The target is a fibronectin type-III domain of human CDON (cell adhesion molecule-related/down-regulated by oncogenes). Its site is a face of β-strands and the neighbouring loops, met by a 75-residue minibinder with two helices.

Target sequence: PITGPHIAYTEAVSDTQIMLKWTYIPSSNNNTPIQGFYIYYRPTDSDNDSDYKRDVVEGSKQWHMIGHLQPETSYDIKMQCFNEGGESEFSNVMICETKVK

Starting binder: SSAASSSSAGGLSPAEDARFLRFLDLDLLAFRRELARARGNPEMERYLRATIAGHDEFTRMFIAVREERRRRRAQ

Co-folded model of the target and the binder:
Amino acid sequence: PITGPHIAYTEAVSDTQIMLKWTYIPSSNNNTPIQGFYIYYRPTDSDNDSDYKRDVVEGSKQWHMIGHLQPETSYDIKMQCFNEGGESEFSNVMICETKVK
Amino acid sequence: SSAASSSSAGGLSPAEDARFLRFLDLDLLAFRRELARARGNPEMERYLRATIAGHDEFTRMFIAVREERRRRRAQ
């Protein structure tokens, strides 16, 4: 299994957007780059894993803006990288609340 | 409104900004070490250079946003 990324920073930049920055240091022992990252988010009061929505970003990205969120809402955020062979373990989970409208 | 979270206007405090910038510098050093170790693997070199470029762009944006916020508060 591939070592997953670590989410280093989240910030609510508006009532509908959360910025995140992660750390993923590719190993020189790998012959090929990862293909991308999956970024999962759901309202914190949800109990269901099926409530996670997913954004996909290219593998050279180290940051992302999640958009179209609800105001004054706390979100659980986690992520993983992937390649042709599969997906990494999940990152840490971050909790971040969007701003008031 | 909902229960308060730890977020504040503008995100991080100045002390938290400084710590995060140090983490960004450490990541950059780690990227550079892996780039040096990837010599002879052009695909990995290209990927790491793109990753470093994107990392630097984020760092510049983060600094610029924080400088602008400080200027507004000082006026």

All structures and outcomes here are computed predictions, untested by experiment. Residues belong to the binder unless labelled as the target's, and each mutant is compared with the parent sequence, the best design so far.

## Mutant 1

Gly54 to Val and Arg69 to Gln alter the second helix, where glycine grazes target Trp63 and arginine pairs with target Glu11. Predicted binding is essentially unchanged. Valine meets target Lys61, perhaps offsetting the lost salt bridge.

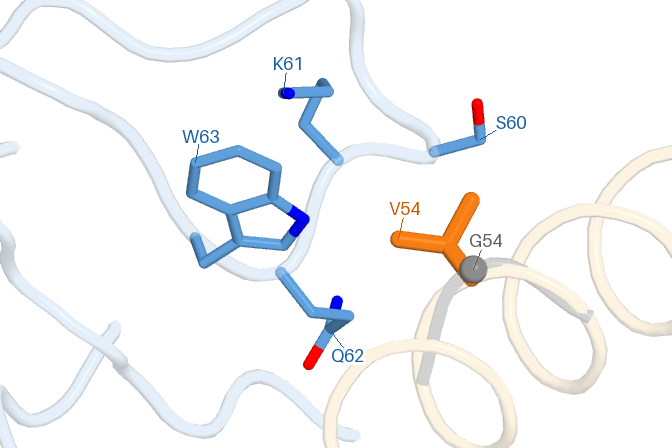
Gly54 to Val (old gray, new orange) beside target Ser60 through Trp63 (blue). These views use one predicted model apiece and draw its polar contacts as dashes; a bond that most other predictions lack is treated as absent in the text.

## Mutant 2

Glu34 to Gln accompanies Tyr47 to Arg. In the first helix, Glu34 hydrogen-bonds to target Ser28; in the second, Tyr47 lies against target Pro26, Pro33, Gly59 and Ser60, hydrogen-bonding to that glycine's backbone. Computed binding goes down sharply. No reliable pose emerges, possibly because charged, flexible arginine cannot replace a ring between prolines.

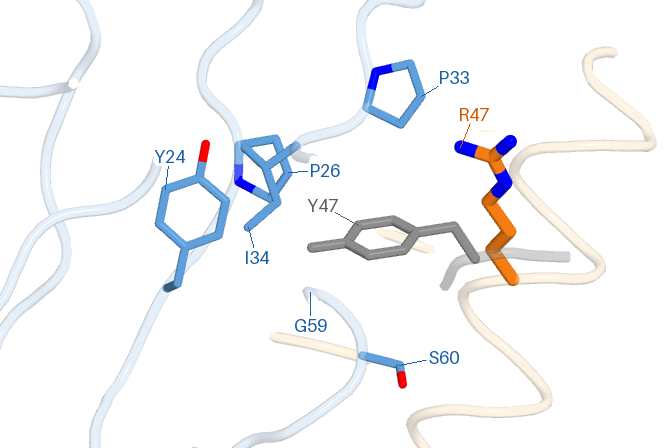
Tyr47 to Arg near target Pro26, Pro33 and Gly59.

## Mutant 3

Tyr47 to Ile revisits those loops, alongside Arg37 to Leu and Glu43 to Asn. Arg37 brushes target Ser28, and Glu43 touches target Pro33. A much weaker binder is expected. Leu37 remains peripheral, Asn43 loses contact, and Ile47 reaches only target Pro26. Both sharp declines remove Tyr47, suggesting that it anchors the loops.

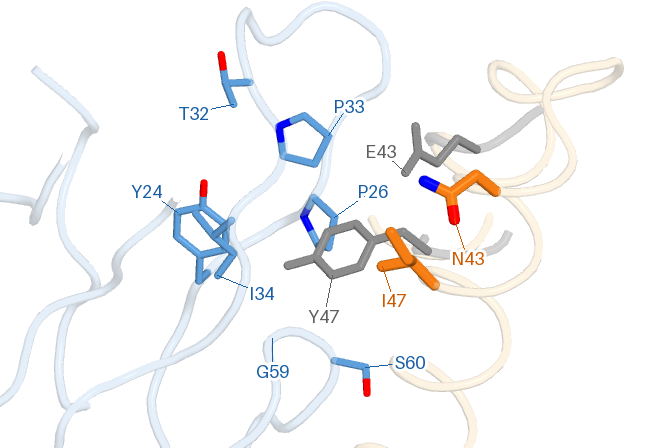
Tyr47 to Ile and Glu43 to Asn near target Pro26 and Pro33.

## Mutant 4

Ser6 to Ala, Ser8 to Gly and Val65 to Arg replace residues lacking steady contacts. Predicted binding is improved, and this becomes the parent sequence. In a shifted pose, Ala6 in the N-terminal strand pairs backbones with target Thr10 and Ala12, while Gly8 grazes target Lys99. Arg65, in the second helix, forms a salt bridge with target Glu11, though near the like charge of target Lys99. Extended strand pairing may contribute.

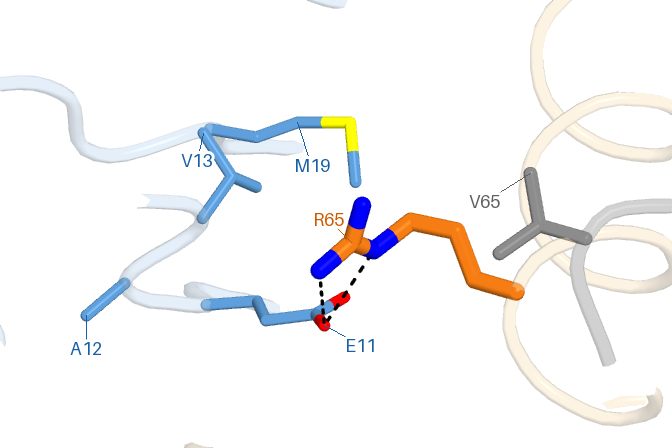
Val65 to Arg near target Glu11 and Val13.

## Mutant 5

Ala4 to Phe joins Gly54 to Ser. Ala4 pairs backbones with target Ala8 and Thr10; Gly54 skims target Gln62 and Trp63. Computed binding goes up, and both substitutions are kept. Phe4 preserves the pairing, while Ser54 contacts target Lys61 and hydrogen-bonds to the backbone of target Gln62. A small polar group plausibly suits this exposed backbone, although either substitution could be responsible.

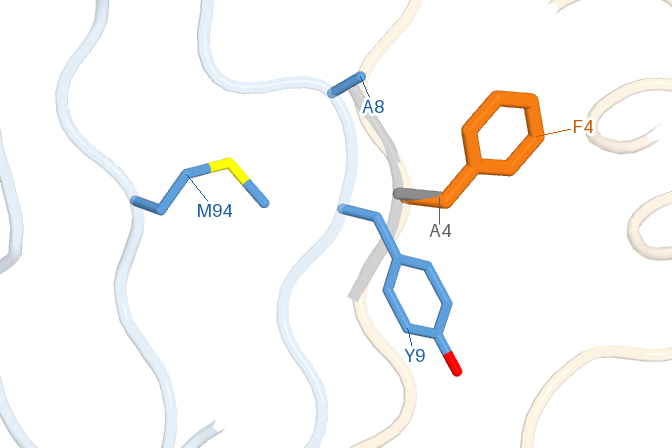
Ala4 to Phe near target Ala8, Tyr9 and Met94.

## Mutant 6

Ala6 to Ser comes with Phe31 to Leu. Ala6 rests against target Tyr9 and Glu11, and first-helix Phe31 against target Ile25, Pro26 and Gln62. Predicted binding holds steady. Ser6 maintains strand pairing; Leu31 retains only target Ile25, but Phe23 now reaches target Thr23, perhaps compensating.

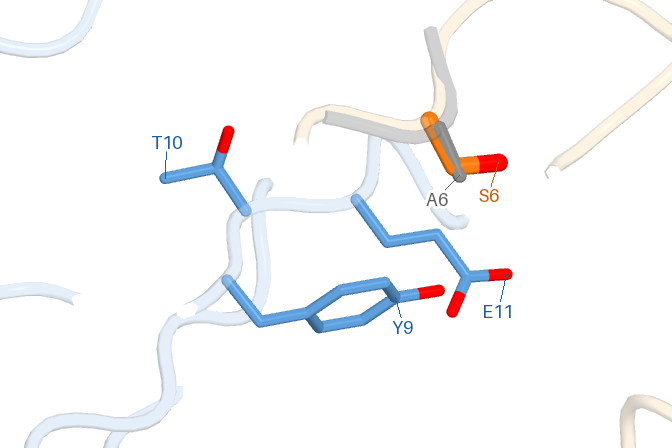
Ala6 to Ser near target Tyr9, Thr10 and Glu11.

## Mutant 7

Ser2 to Thr and Ala6 to His change residues whose backbones bond to target His6 and Thr10, respectively. By the model, this mutant is about as likely to bind. Both bonds persist, presumably because they depend little on side chains.

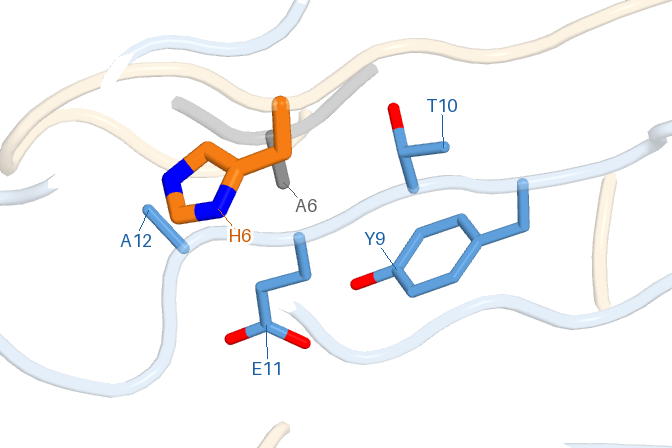
Ala6 to His alongside target Tyr9 through Ala12.

## Mutant 8

Ala6 to Ser recurs in the paired strand, now with Glu43 to Arg, where glutamate touches target Pro33. Computed binding stays level. Both new residues keep the old contacts, suggesting that charge matters little at position 43.

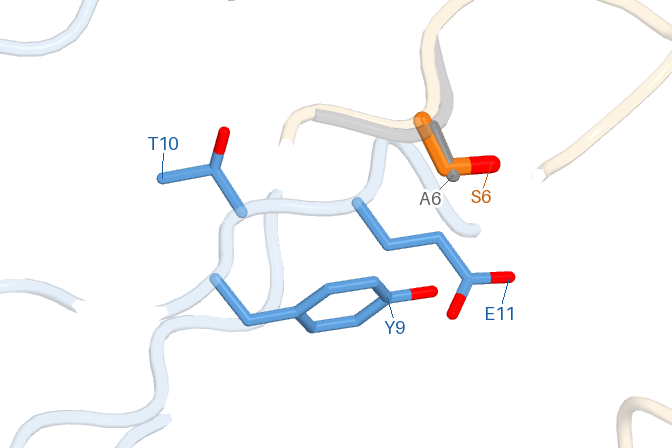
Ala6 to Ser beside target Tyr9 through Glu11.

## Mutant 9

Ala6 to Ser and Phe31 to Leu return with Arg65 to Val, replacing an arginine that contacts target Glu11 and Val13. Predicted binding is about the same. Val65 makes no steady contact, so the salt bridge appears dispensable and is a doubtful explanation for mutant 4.

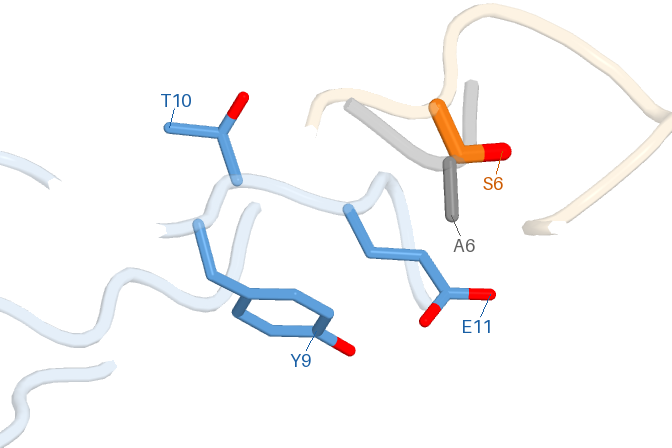
Ala6 to Ser with target Tyr9, Thr10 and Glu11.

## Mutant 10

Asp27 to Glu lengthens a first-helix residue touching target Thr23 and Ile25; Ser54 to Asp adds charge beside target Lys61 and Gln62. The expected binder is neither stronger nor weaker. Glu27 forms a salt bridge with target Lys21, and Asp54 with target Lys61. The cost of stripping water from these charges may cancel the benefit.

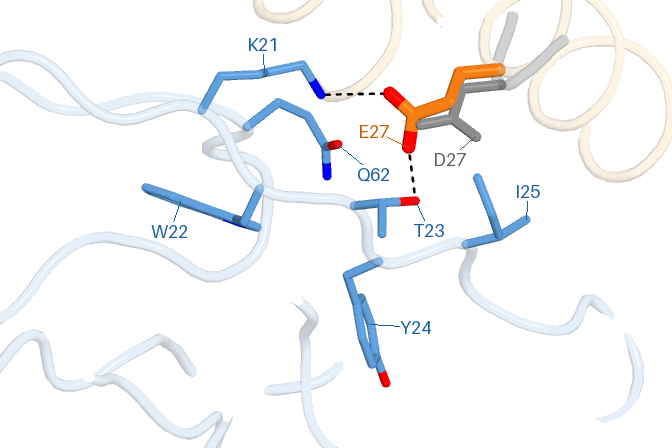
Asp27 to Glu near target Lys21, Thr23 and Ile25.

## Mutant 11

The substitutions are Ser1 to Gln, Ala38 to Tyr and Thr51 to Leu. Ser1 grazes target His6, Ala38 grazes target Ser28, and Thr51 contacts target Pro26 and Gln62. Computed binding hardly moves. Gln1 settles against target His6, Tyr38 bonds to the backbones of target Ser27 and Asn30, and Leu51 adds target Ser60. Contacts lost along the first helix may balance these gains.

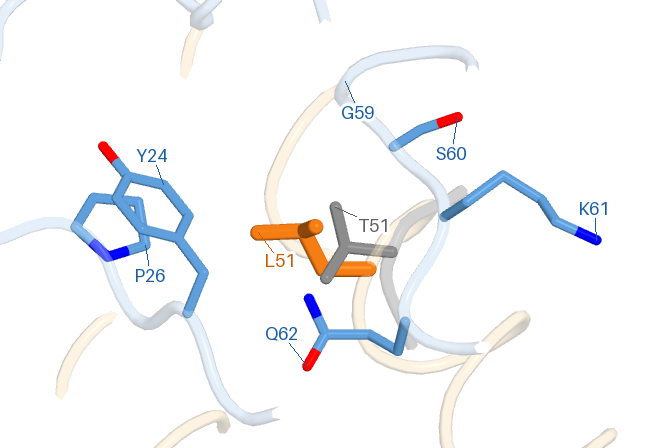
Thr51 to Leu near target Pro26, Ser60 and Gln62.

## Mutant 12

Thr51 to Ala and Met61 to Ala trim the second helix, where threonine meets target Pro26 and Gln62, and methionine target Trp63. Predicted binding is effectively unchanged. Of these contacts only target Gln62 remains, so neither side chain seems essential.

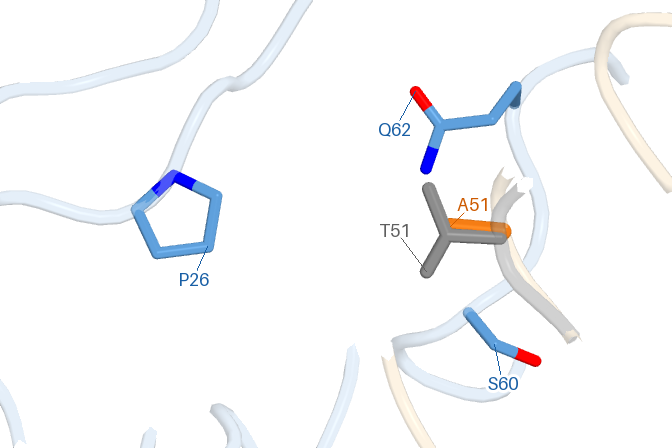
Thr51 to Ala near target Pro26, Ser60 and Gln62.

## Mutant 13

Ser2 to Pro changes a residue bonded to target His6, while Phe31 to Leu removes the ring touching target Ile25, Pro26 and Gln62. This mutant is slightly more likely to bind, by the model, and becomes the parent sequence. Pro2 keeps the backbone bond, Leu31 touches target Ile25, and Asp27 pairs with target Lys21. Mutant 6 has similar contacts without a gain, so proline's rigidity may contribute.

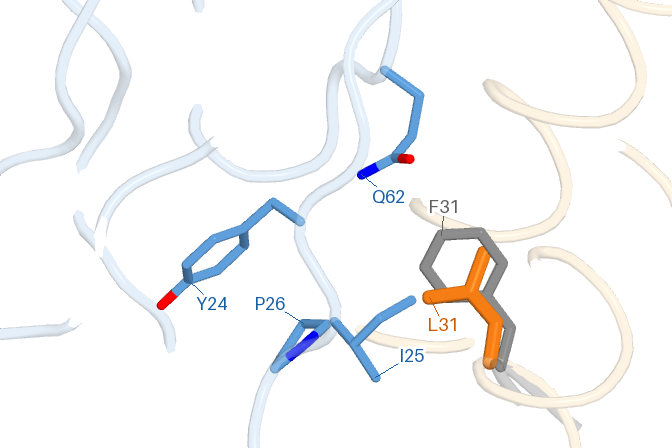
Phe31 to Leu near target Ile25, Pro26 and Gln62.

## Mutant 14

Glu34 to Tyr, Ser54 to Tyr and Arg65 to Tyr replace polar partners of target Ser28, Gln62 and Glu11, respectively. Predicted binding is reduced. The rings find contacts, including target Ile25, Glu58 and Val13, but the original hydrogen bonds and salt bridge disappear. Bulk is probably a poor exchange for them.

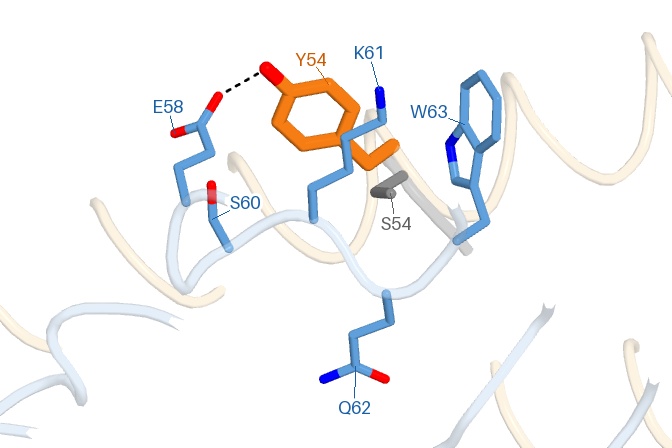
Ser54 to Tyr near target Glu58, Ser60 and Lys61.

## What the target favors

The best design is mutant 13, expected to be a far stronger binder than the start. It carries Pro2, Phe4, Ala6, Gly8, Leu31, Ser54 and Arg65.

Final binder: SPAFSASGAGGLSPAEDARFLRFLDLDLLALRRELARARGNPEMERYLRATIASHDEFTRMFIARREERRRRRAQ

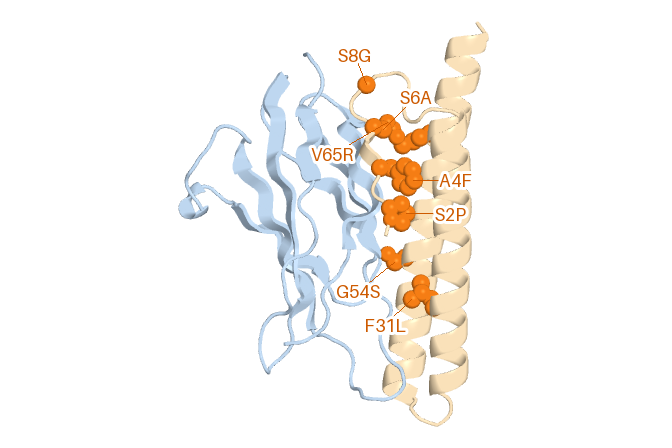
The final complex, target pale blue and binder pale orange, with substituted side chains as orange spheres.

The predictions favor a strand that pairs positions 4 and 6 with target Ala8, Thr10 and Ala12, tolerating alanine, serine or histidine at 6. Phe20, Phe58 and Phe62 cover target Tyr9, though no mutant tests them. At the loops, the preference appears to be tyrosine at 47, whose ring meets prolines and whose hydroxyl can reach backbone, with a hydrophobic residue at 31, glutamate at 34 and a small polar residue at 54.

Extra salt bridges bring no dependable predicted gain. The changes to avoid, though seen only in combinations, are replacing Tyr47 and crowding positions 34, 54 and 65 with aromatic rings.